Recognition of a DUF2283 domain-containing protein by an antibody Fv

The starting design is an antibody Fv set against a DUF2283 domain-containing protein from the TACK group of archaea.

Target sequence: MRVEYDRESDILYIKFRDSKIVDTRMLGEDVYVDVGEGGNFVGIEIWRASQNAILPISKDLAEELKATLERSA

Starting design: VH: QVQLKESGPGLVAPSQSLSITCTVSGFSLTGYFGNWVRQPPEKGLEWLGMIRSDGVTEYNSALKSRLSITKDNSKSQVFLKMNSLQTDDTARYYCAMSKPHGGFEYWGQGTLVTVSA VL: NIMMTQSPSSLAVSAGEKVTMSCKSSQSVLYSPYNKNYLAWYQQKPGQSPKLLIYWASDRASGVPDRFTGSGSGTDFTLTINSVQTEDLAVYYCHQYKLPSTFGGGTKLEIK

The two are predicted to dock like this:
């Protein structure tokens, strides 16, 4: 599993296989799946990733760190 | 057989609004991005904006305040609305379809819109 | 916005000759997960709608003759027509489709 972020398009790409991608299909708003020959799953794209993934994950991590530090004290 | 057909008003007075309908046949609009492109007489192509397969829109930044793109997947239609028309908005208006990460694979014949008092 | 500059603005050649036209982007159009460039070429014959020739900088669209070749990387891209035919008379546009999308000004090809 490899994770790449394309800053200019704001797309977070999660690759599960090293296969040639032949199609990109919609799963939902801002979520697309990359498929290879025969419909084989290759990866997932999160579009507008800064608002859909990066900011929410960063907020959750900050809250968890704060809670962890308060317990340690 | 894939066909795209733009339907618009032809002649529009300055300061009025433009509404154009792109009707798609021969394939499912689901899974495609709907793009709008215009071409003034004797000039090049200008991208206006698009609506993704998921319904998210993107617009040409210079024109964004005047544009609205919507669609109806059940009717296989994509719509362009443009406000506050001026004479330099005179152009042939095309709809064009693309897959995610794809070029504009299908084009309509375009509809001429003339903005004249 | 990414500016697209095409050159030359026009050229004329004899049928059977090779032509090369240039397209330069003001910044990268790379989609790094695929290591491919958001670059397309269109042919617009007189009185007709644009027709997609090339996407991903070098991939030929369905039904496009193999005399049309796209190449280039980074910010410099080239459309080559090997052995130009009389029906190739058109304006050729390059297009970056990394949002927001922009077109080049076009290269007009005439056949002597």

All structures here are computed, and each mutation's effect is inferred from the predicted complex rather than measured. Numbering is sequential along each chain, and binder residues are marked VH or VL.

The Fv sits on a largely acidic surface where the target's Tyr32 and Trp47 offer aromatic packing. VH Phe33 lies against both rings, while VH Ser53 and Asp54 hydrogen-bond to Tyr32. VH Arg52 and Lys99 form salt bridges with the target's Asp30 and Asp23, respectively, and VH His101 hydrogen-bonds to its Glu45. The first VL loop extends across the target's Asp6, Ile11 and Tyr13, with VL Tyr34 hydrogen-bonding to Asp34 and Glu45.

1. The VL S28E variant has lower predicted affinity than the starting design. Neither serine nor glutamate makes steady contact with the target, but the salt bridge from VH Lys99 to the target's Asp23 disappears. The contacts do not explain this distant effect, and the starting design is kept.

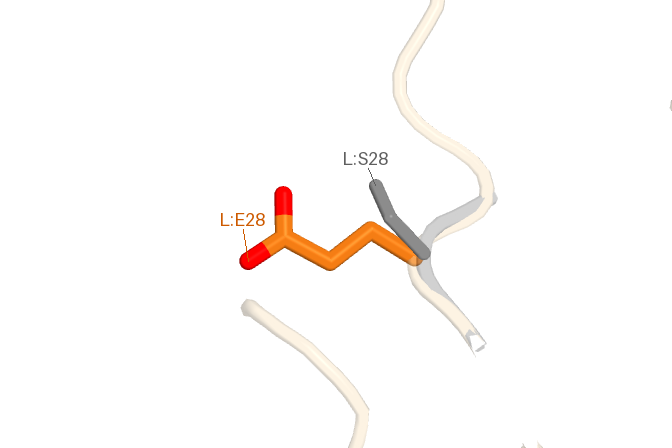
VL S28E, with the old binder laid onto the new pose and no target residue in range; close-ups show old side chains in gray, new ones in orange and target residues in blue. The close-ups each come from a single predicted structure, whose polar contacts are dashed; only those that persist from model to model count as bonds in the text.

2. Introduced together, VH R52P, VH P100K and VL L30F are predicted to impair binding. VH Arg52 pairs with the target's Asp30 and rests on Trp47, whereas proline only grazes Tyr32. VH Lys100 gains a salt bridge to the target's Glu45, but the hydrogen bonds from VH Ser53 to Tyr32 and from VH Asp54 to the Asp30 backbone are lost. VL position 30 stays peripheral. Disruption of the second VH loop may outweigh the new charge pairing, though no mutation is isolated. All three are dropped.

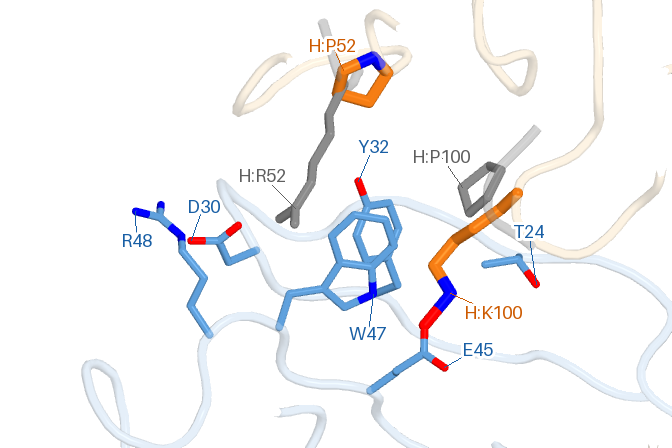
VH P100K and R52P with the target's Asp30, Tyr32, Glu45 and Trp47.

3. VL Q27Y is classed as affinity-neutral in the prediction. Neither glutamine nor tyrosine engages the target steadily in this design, so the ring presumably adds little buried surface. The starting design stands.

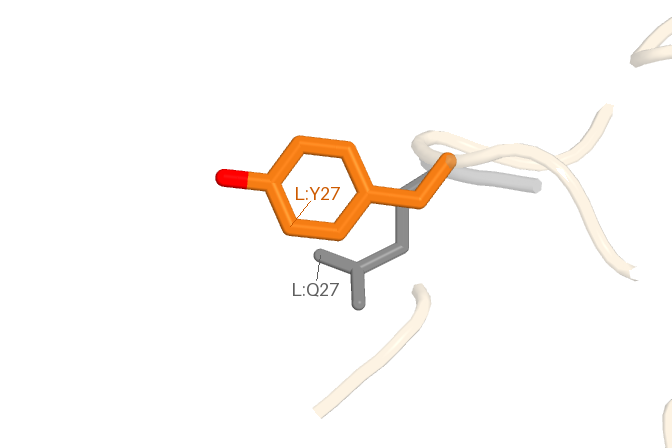
VL Q27Y, with no target residue close enough to draw.

4. With VL K98R, predicted affinity is higher. Lysine in the third VL loop packs against the target's Glu8, and arginine covers both Glu8 and Ser9. Its broad, flat guanidinium group probably fits this acidic loop more fully while keeping the positive charge, although no salt bridge appears. This becomes the best design so far.

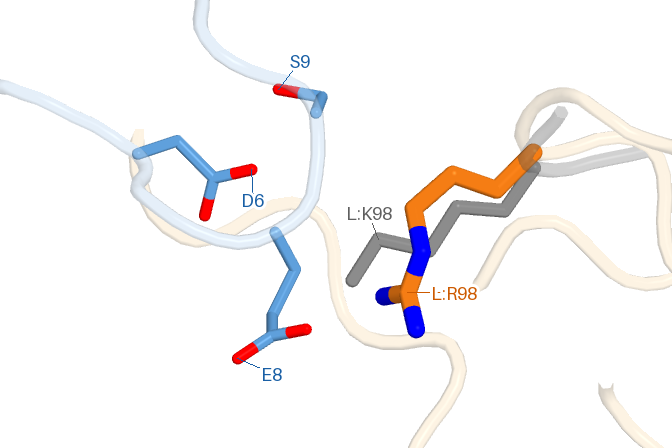
VL K98R beside the target's Asp6, Glu8 and Ser9.

5. Combining VH D54T with VL Y38W is expected to weaken binding. Despite the like charge of the target's Asp30 nearby, VH Asp54 hydrogen-bonds to that residue's backbone and to Tyr32, and packs on Met26 and Glu29. Threonine keeps only the Glu29 contact, and VH Phe33 and Ser53 also lose their hold on Tyr32. VL Trp38 packs against the target's Ser9, Ile11 and Trp47, where tyrosine hardly reaches the surface. The added packing apparently fails to offset the losses around Tyr32, and neither mutation is retained.

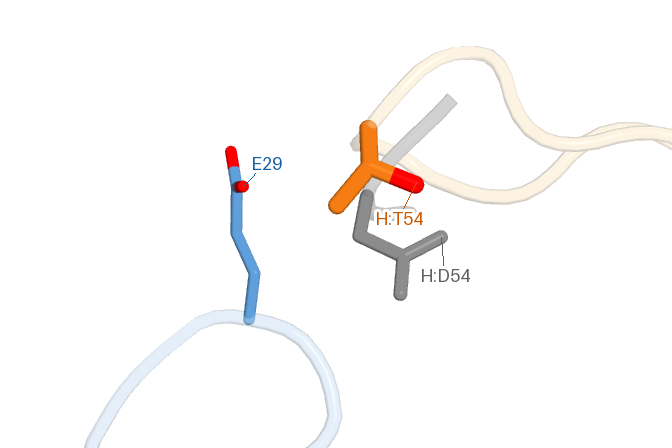
VH D54T near the target's Glu29, with the old binder laid onto the new pose.

6. The pair VH D54H and VL S32H is classed as strongly affinity-reducing in the model. No reliable complex emerges, so the new contacts are unknown. Both mutations replace a small hydrogen-bonding residue with a ring: VH Asp54 at the target's Asp30 and Tyr32, and VL Ser32 at its Asp6. Crowding at either site is plausible. The pair is set aside.

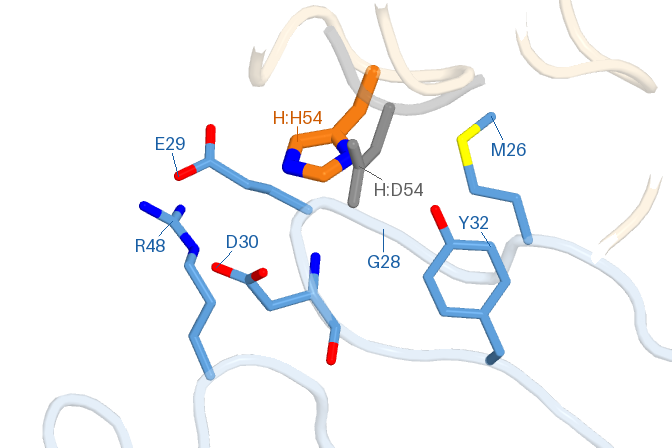
VH D54H laid onto the earlier design's pose, among the target's Met26, Glu29, Asp30 and Tyr32.

7. The variant with VL S28E and VL Y31F has higher predicted affinity than the best design so far. VL Phe31 packs on the target's Asp6 and Ile11 just as tyrosine does, and VL Glu28 has no steady partner. A less polar ring might suit Ile11, but the unchanged contacts do not account for the gain. Both mutations are carried forward, even though S28E alone fares worse in design 1.

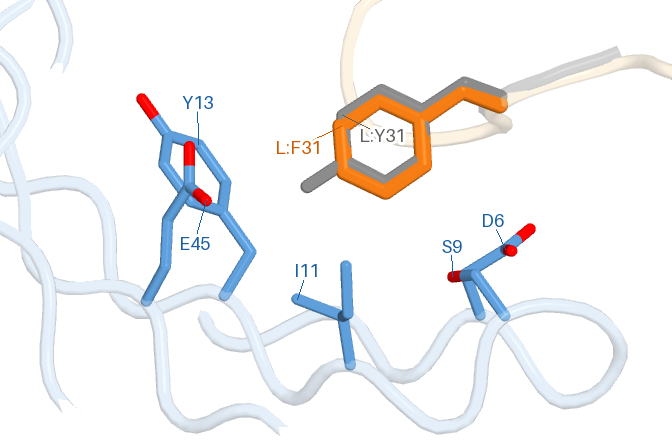
VL Y31F with the target's Asp6, Ser9 and Ile11.

8. Adding VL Q27Y, L30H and L99Y has essentially no effect on predicted binding. VL Gln27 brushes the target's Glu8, but neither VL Tyr27 nor position 99 makes steady contact. VL His30, like leucine, only skims the target's Asp6. VL Glu28 now lies near the like-charged Glu8. These edge positions seem to contribute little here, and the mutations are not adopted.

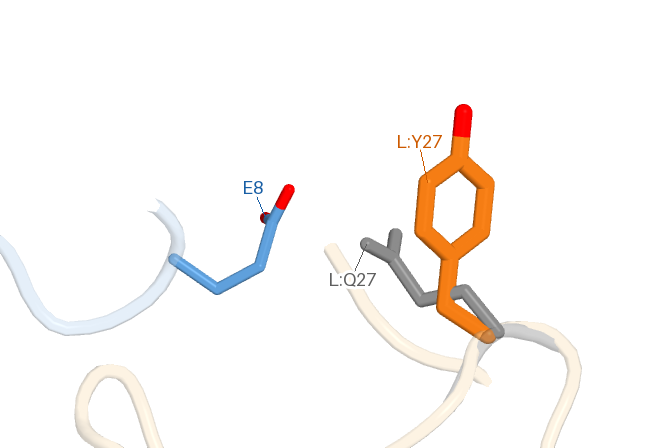
VL Q27Y near the target's Glu8.

9. VH F33L is predicted to be strongly affinity-reducing. Phenylalanine packs against the target's Tyr32 and Trp47, while leucine holds neither. VH Ser53 and Asp54 lose their hydrogen bonds to Tyr32, and VH Val56 leaves Glu29. Hydrophobicity alone thus seems insufficient: the ring's reach and flat face probably seat the neighboring loop as well. Phenylalanine stays.

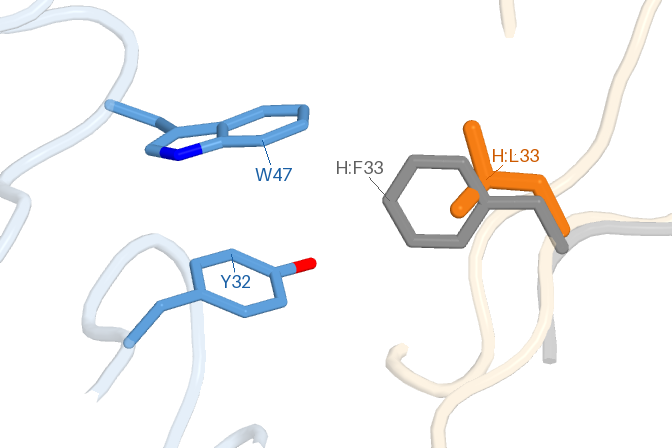
VH F33L with the target's Tyr32 and Trp47.

10. With VH V56T, VH P100V and VL S32M, predicted affinity is far lower. The model finds no dependable placement for the Fv. In the best design so far, VH Val56 packs on the target's Glu29 and Arg48, VH Pro100 rests on Thr24 and Tyr32, and VL Ser32 hydrogen-bonds to Asp6. Added polarity, lost loop rigidity and a missing hydroxyl, respectively, could each contribute. None of the three is kept.

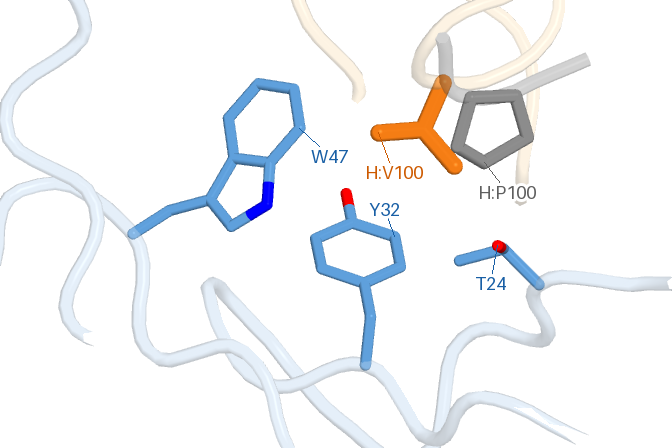
VH P100V with the target's Thr24, Tyr32 and Trp47.

11. Together, VH G31S, VL Q27Y and VL L30H improve predicted binding. VL Tyr27 now packs on the target's Glu8 and hydrogen-bonds to it, where glutamine makes only glancing contact. VH Ser31, like glycine, has no steady partner, and VL His30 remains marginal. Elsewhere, VH Thr30 meets the target's Met26 and VL Ser32 gains a hydrogen bond to Glu4, although VL Glu28 approaches Glu8. Design 8 shares both VL mutations without a gain, so adding G31S or omitting L99Y may shift the fit. The trio passes into the best design so far.

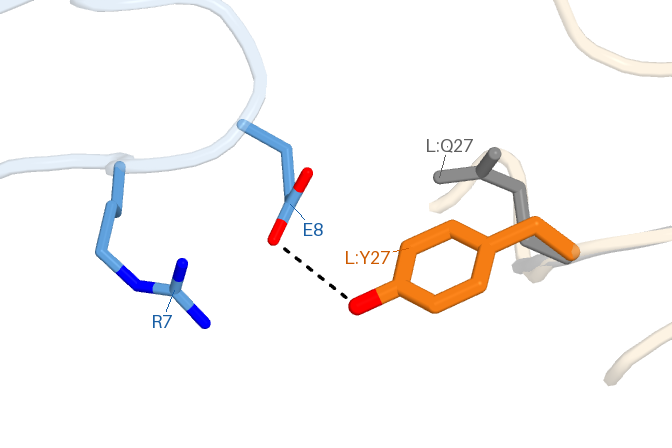
VL Q27Y beside the target's Arg7 and Glu8.

12. The reversion VL F31Y is affinity-neutral by prediction. Either ring packs on the target's Asp6, Ser9 and Ile11. The hydroxyl seems to matter little in this setting, which cautions against crediting Y31F alone for design 7. Phenylalanine is retained.

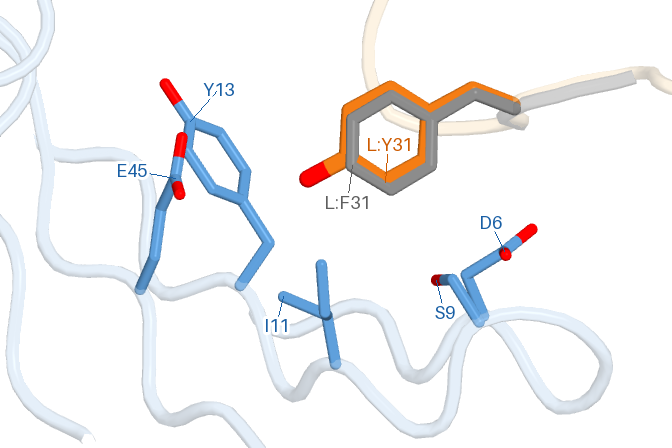
VL F31Y with the target's Asp6, Ser9 and Ile11.

13. The VH S53L variant has lower computed affinity than the best design so far. Leucine exchanges serine's hydrogen bond to the target's Tyr32 for packing on Met26 and Tyr32. VH Asp54 loses its own Tyr32 hydrogen bond and nears the like-charged Glu29, while both it and VH Thr30 leave Met26. The larger side chain appears to displace its neighbors, and serine is kept.

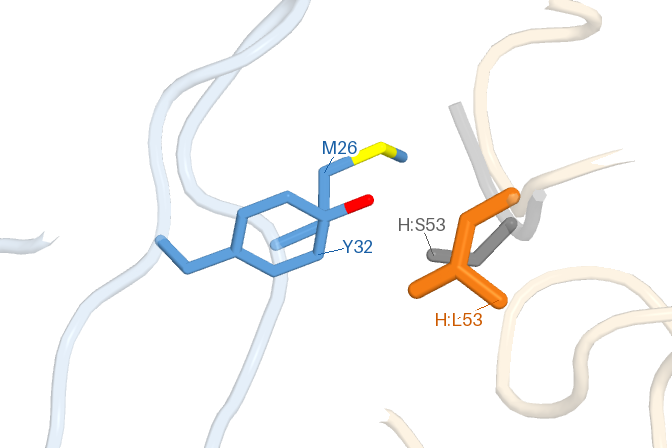
VH S53L with the target's Met26 and Tyr32.

14. Introducing VH F33T, VL F31L and VL Y38F is predicted to impair binding severely. The resulting complex is too uncertain for its contacts to be read. The mutations remove the VH ring on the target's Tyr32 and Trp47, the VL ring on Asp6, Ser9 and Ile11, and the hydroxyl of a residue that scarcely meets Ile11. Design 9 makes F33T a likely contributor, though the VL effects cannot be separated. All are discarded.

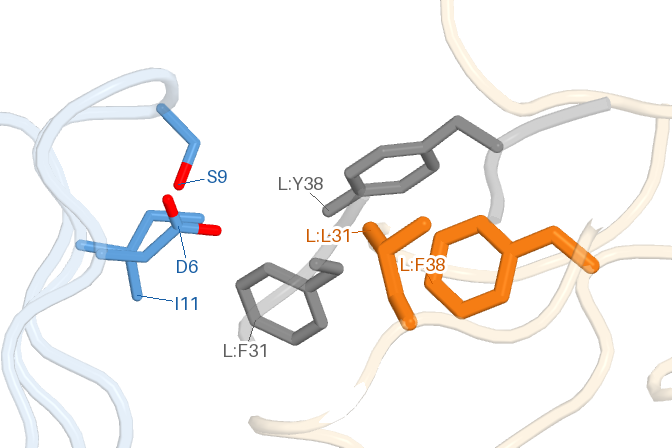
VL F31L and Y38F with the target's Asp6, Ser9 and Ile11.

15. VH V56S with VL E28S is classed as sharply reducing predicted affinity. VH Val56 packs against the target's Glu29 and Arg48, whereas serine only brushes Arg48. The salt bridge from VH Arg52 to Asp30 and the hydrogen bond from VH Ser53 to Tyr32 both vanish. VL Ser28 removes a like charge near the target's Glu8 but makes no steady contact. Valine may brace the loop against the aliphatic stems of its charged partners, although its role is not isolated. Neither mutation is carried forward.

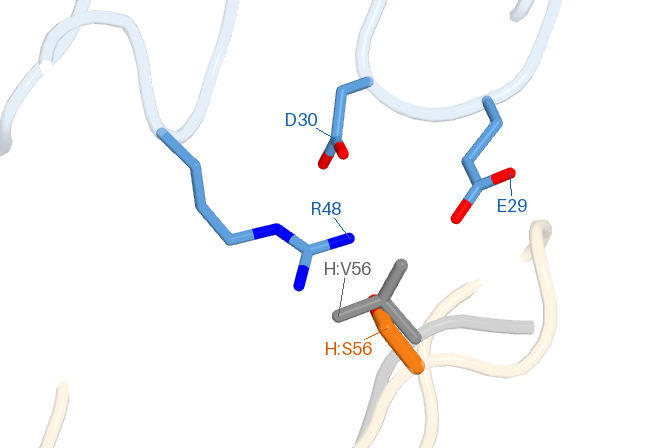
VH V56S with the target's Glu29, Asp30 and Arg48.

16. With VL H30Y, predicted affinity is similar to that of the best design so far. Both rings merely graze the target's Asp6, and VL Tyr34 loses its packing on Tyr13 at little apparent cost. The position seems tolerant, and histidine stays.

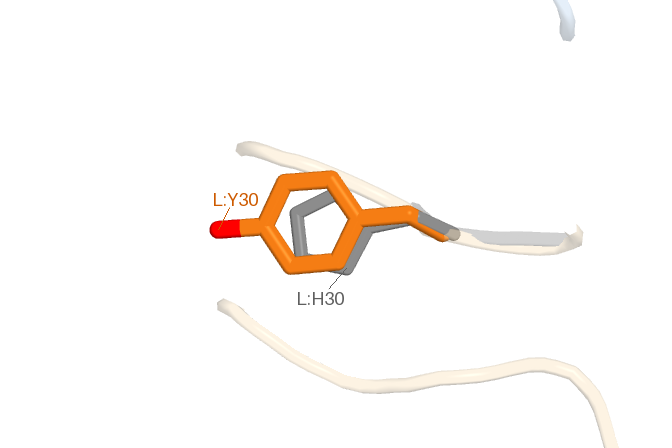
VL H30Y, with no target residue near enough to show.

The best design overall is design 11, which carries VH G31S and VL Q27Y, S28E, L30H, Y31F and K98R. Its interface is modelled with confidence, and it is predicted to bind far better than the starting design.

Final design: VH: QVQLKESGPGLVAPSQSLSITCTVSGFSLTSYFGNWVRQPPEKGLEWLGMIRSDGVTEYNSALKSRLSITKDNSKSQVFLKMNSLQTDDTARYYCAMSKPHGGFEYWGQGTLVTVSA VL: NIMMTQSPSSLAVSAGEKVTMSCKSSYEVHFSPYNKNYLAWYQQKPGQSPKLLIYWASDRASGVPDRFTGSGSGTDFTLTINSVQTEDLAVYYCHQYRLPSTFGGGTKLEIK

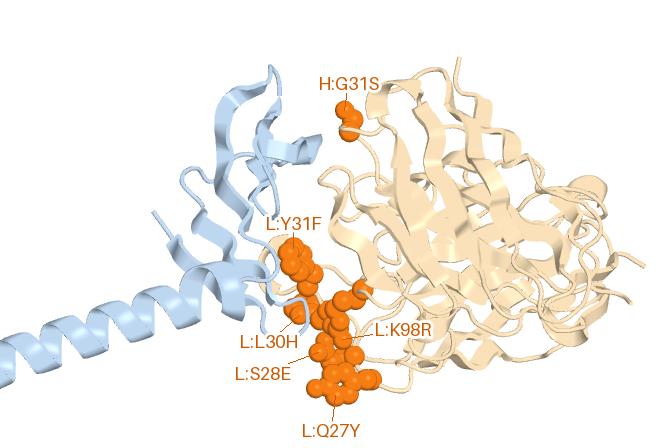
The final complex, with the target in pale blue, the binder in pale orange and side chains that differ from the start as orange spheres.

The predictions favor a binder that preserves the VH contacts around the target's Tyr32 and Trp47. The clearest preferences are an aromatic ring at VH 33 and a small hydrogen-bonding residue at VH 53. Combined mutations suggest also keeping VH Arg52 for the target's Asp30, VH Asp54 for Tyr32 and the Asp30 backbone, and compact nonpolar packing from VH Val56 and Pro100. VH Lys99, VH His101 and VL Tyr34 complement the target's acidic groups in the final model but are never varied.

Along the target's stretch from Glu4 to Ile11, the predictions favor arginine over lysine at VL 98 and accept either phenylalanine or tyrosine at VL 31. Serine at VL 32 appears worth keeping for its hydrogen bonds. VL 30 is permissive, while the value of VL Tyr27 and Glu28 depends on the surrounding sequence. The changes to avoid are those that shrink the VH 33 ring, crowd the small polar residues, or trade the hydrogen bonds to the target's Tyr32 for extra packing.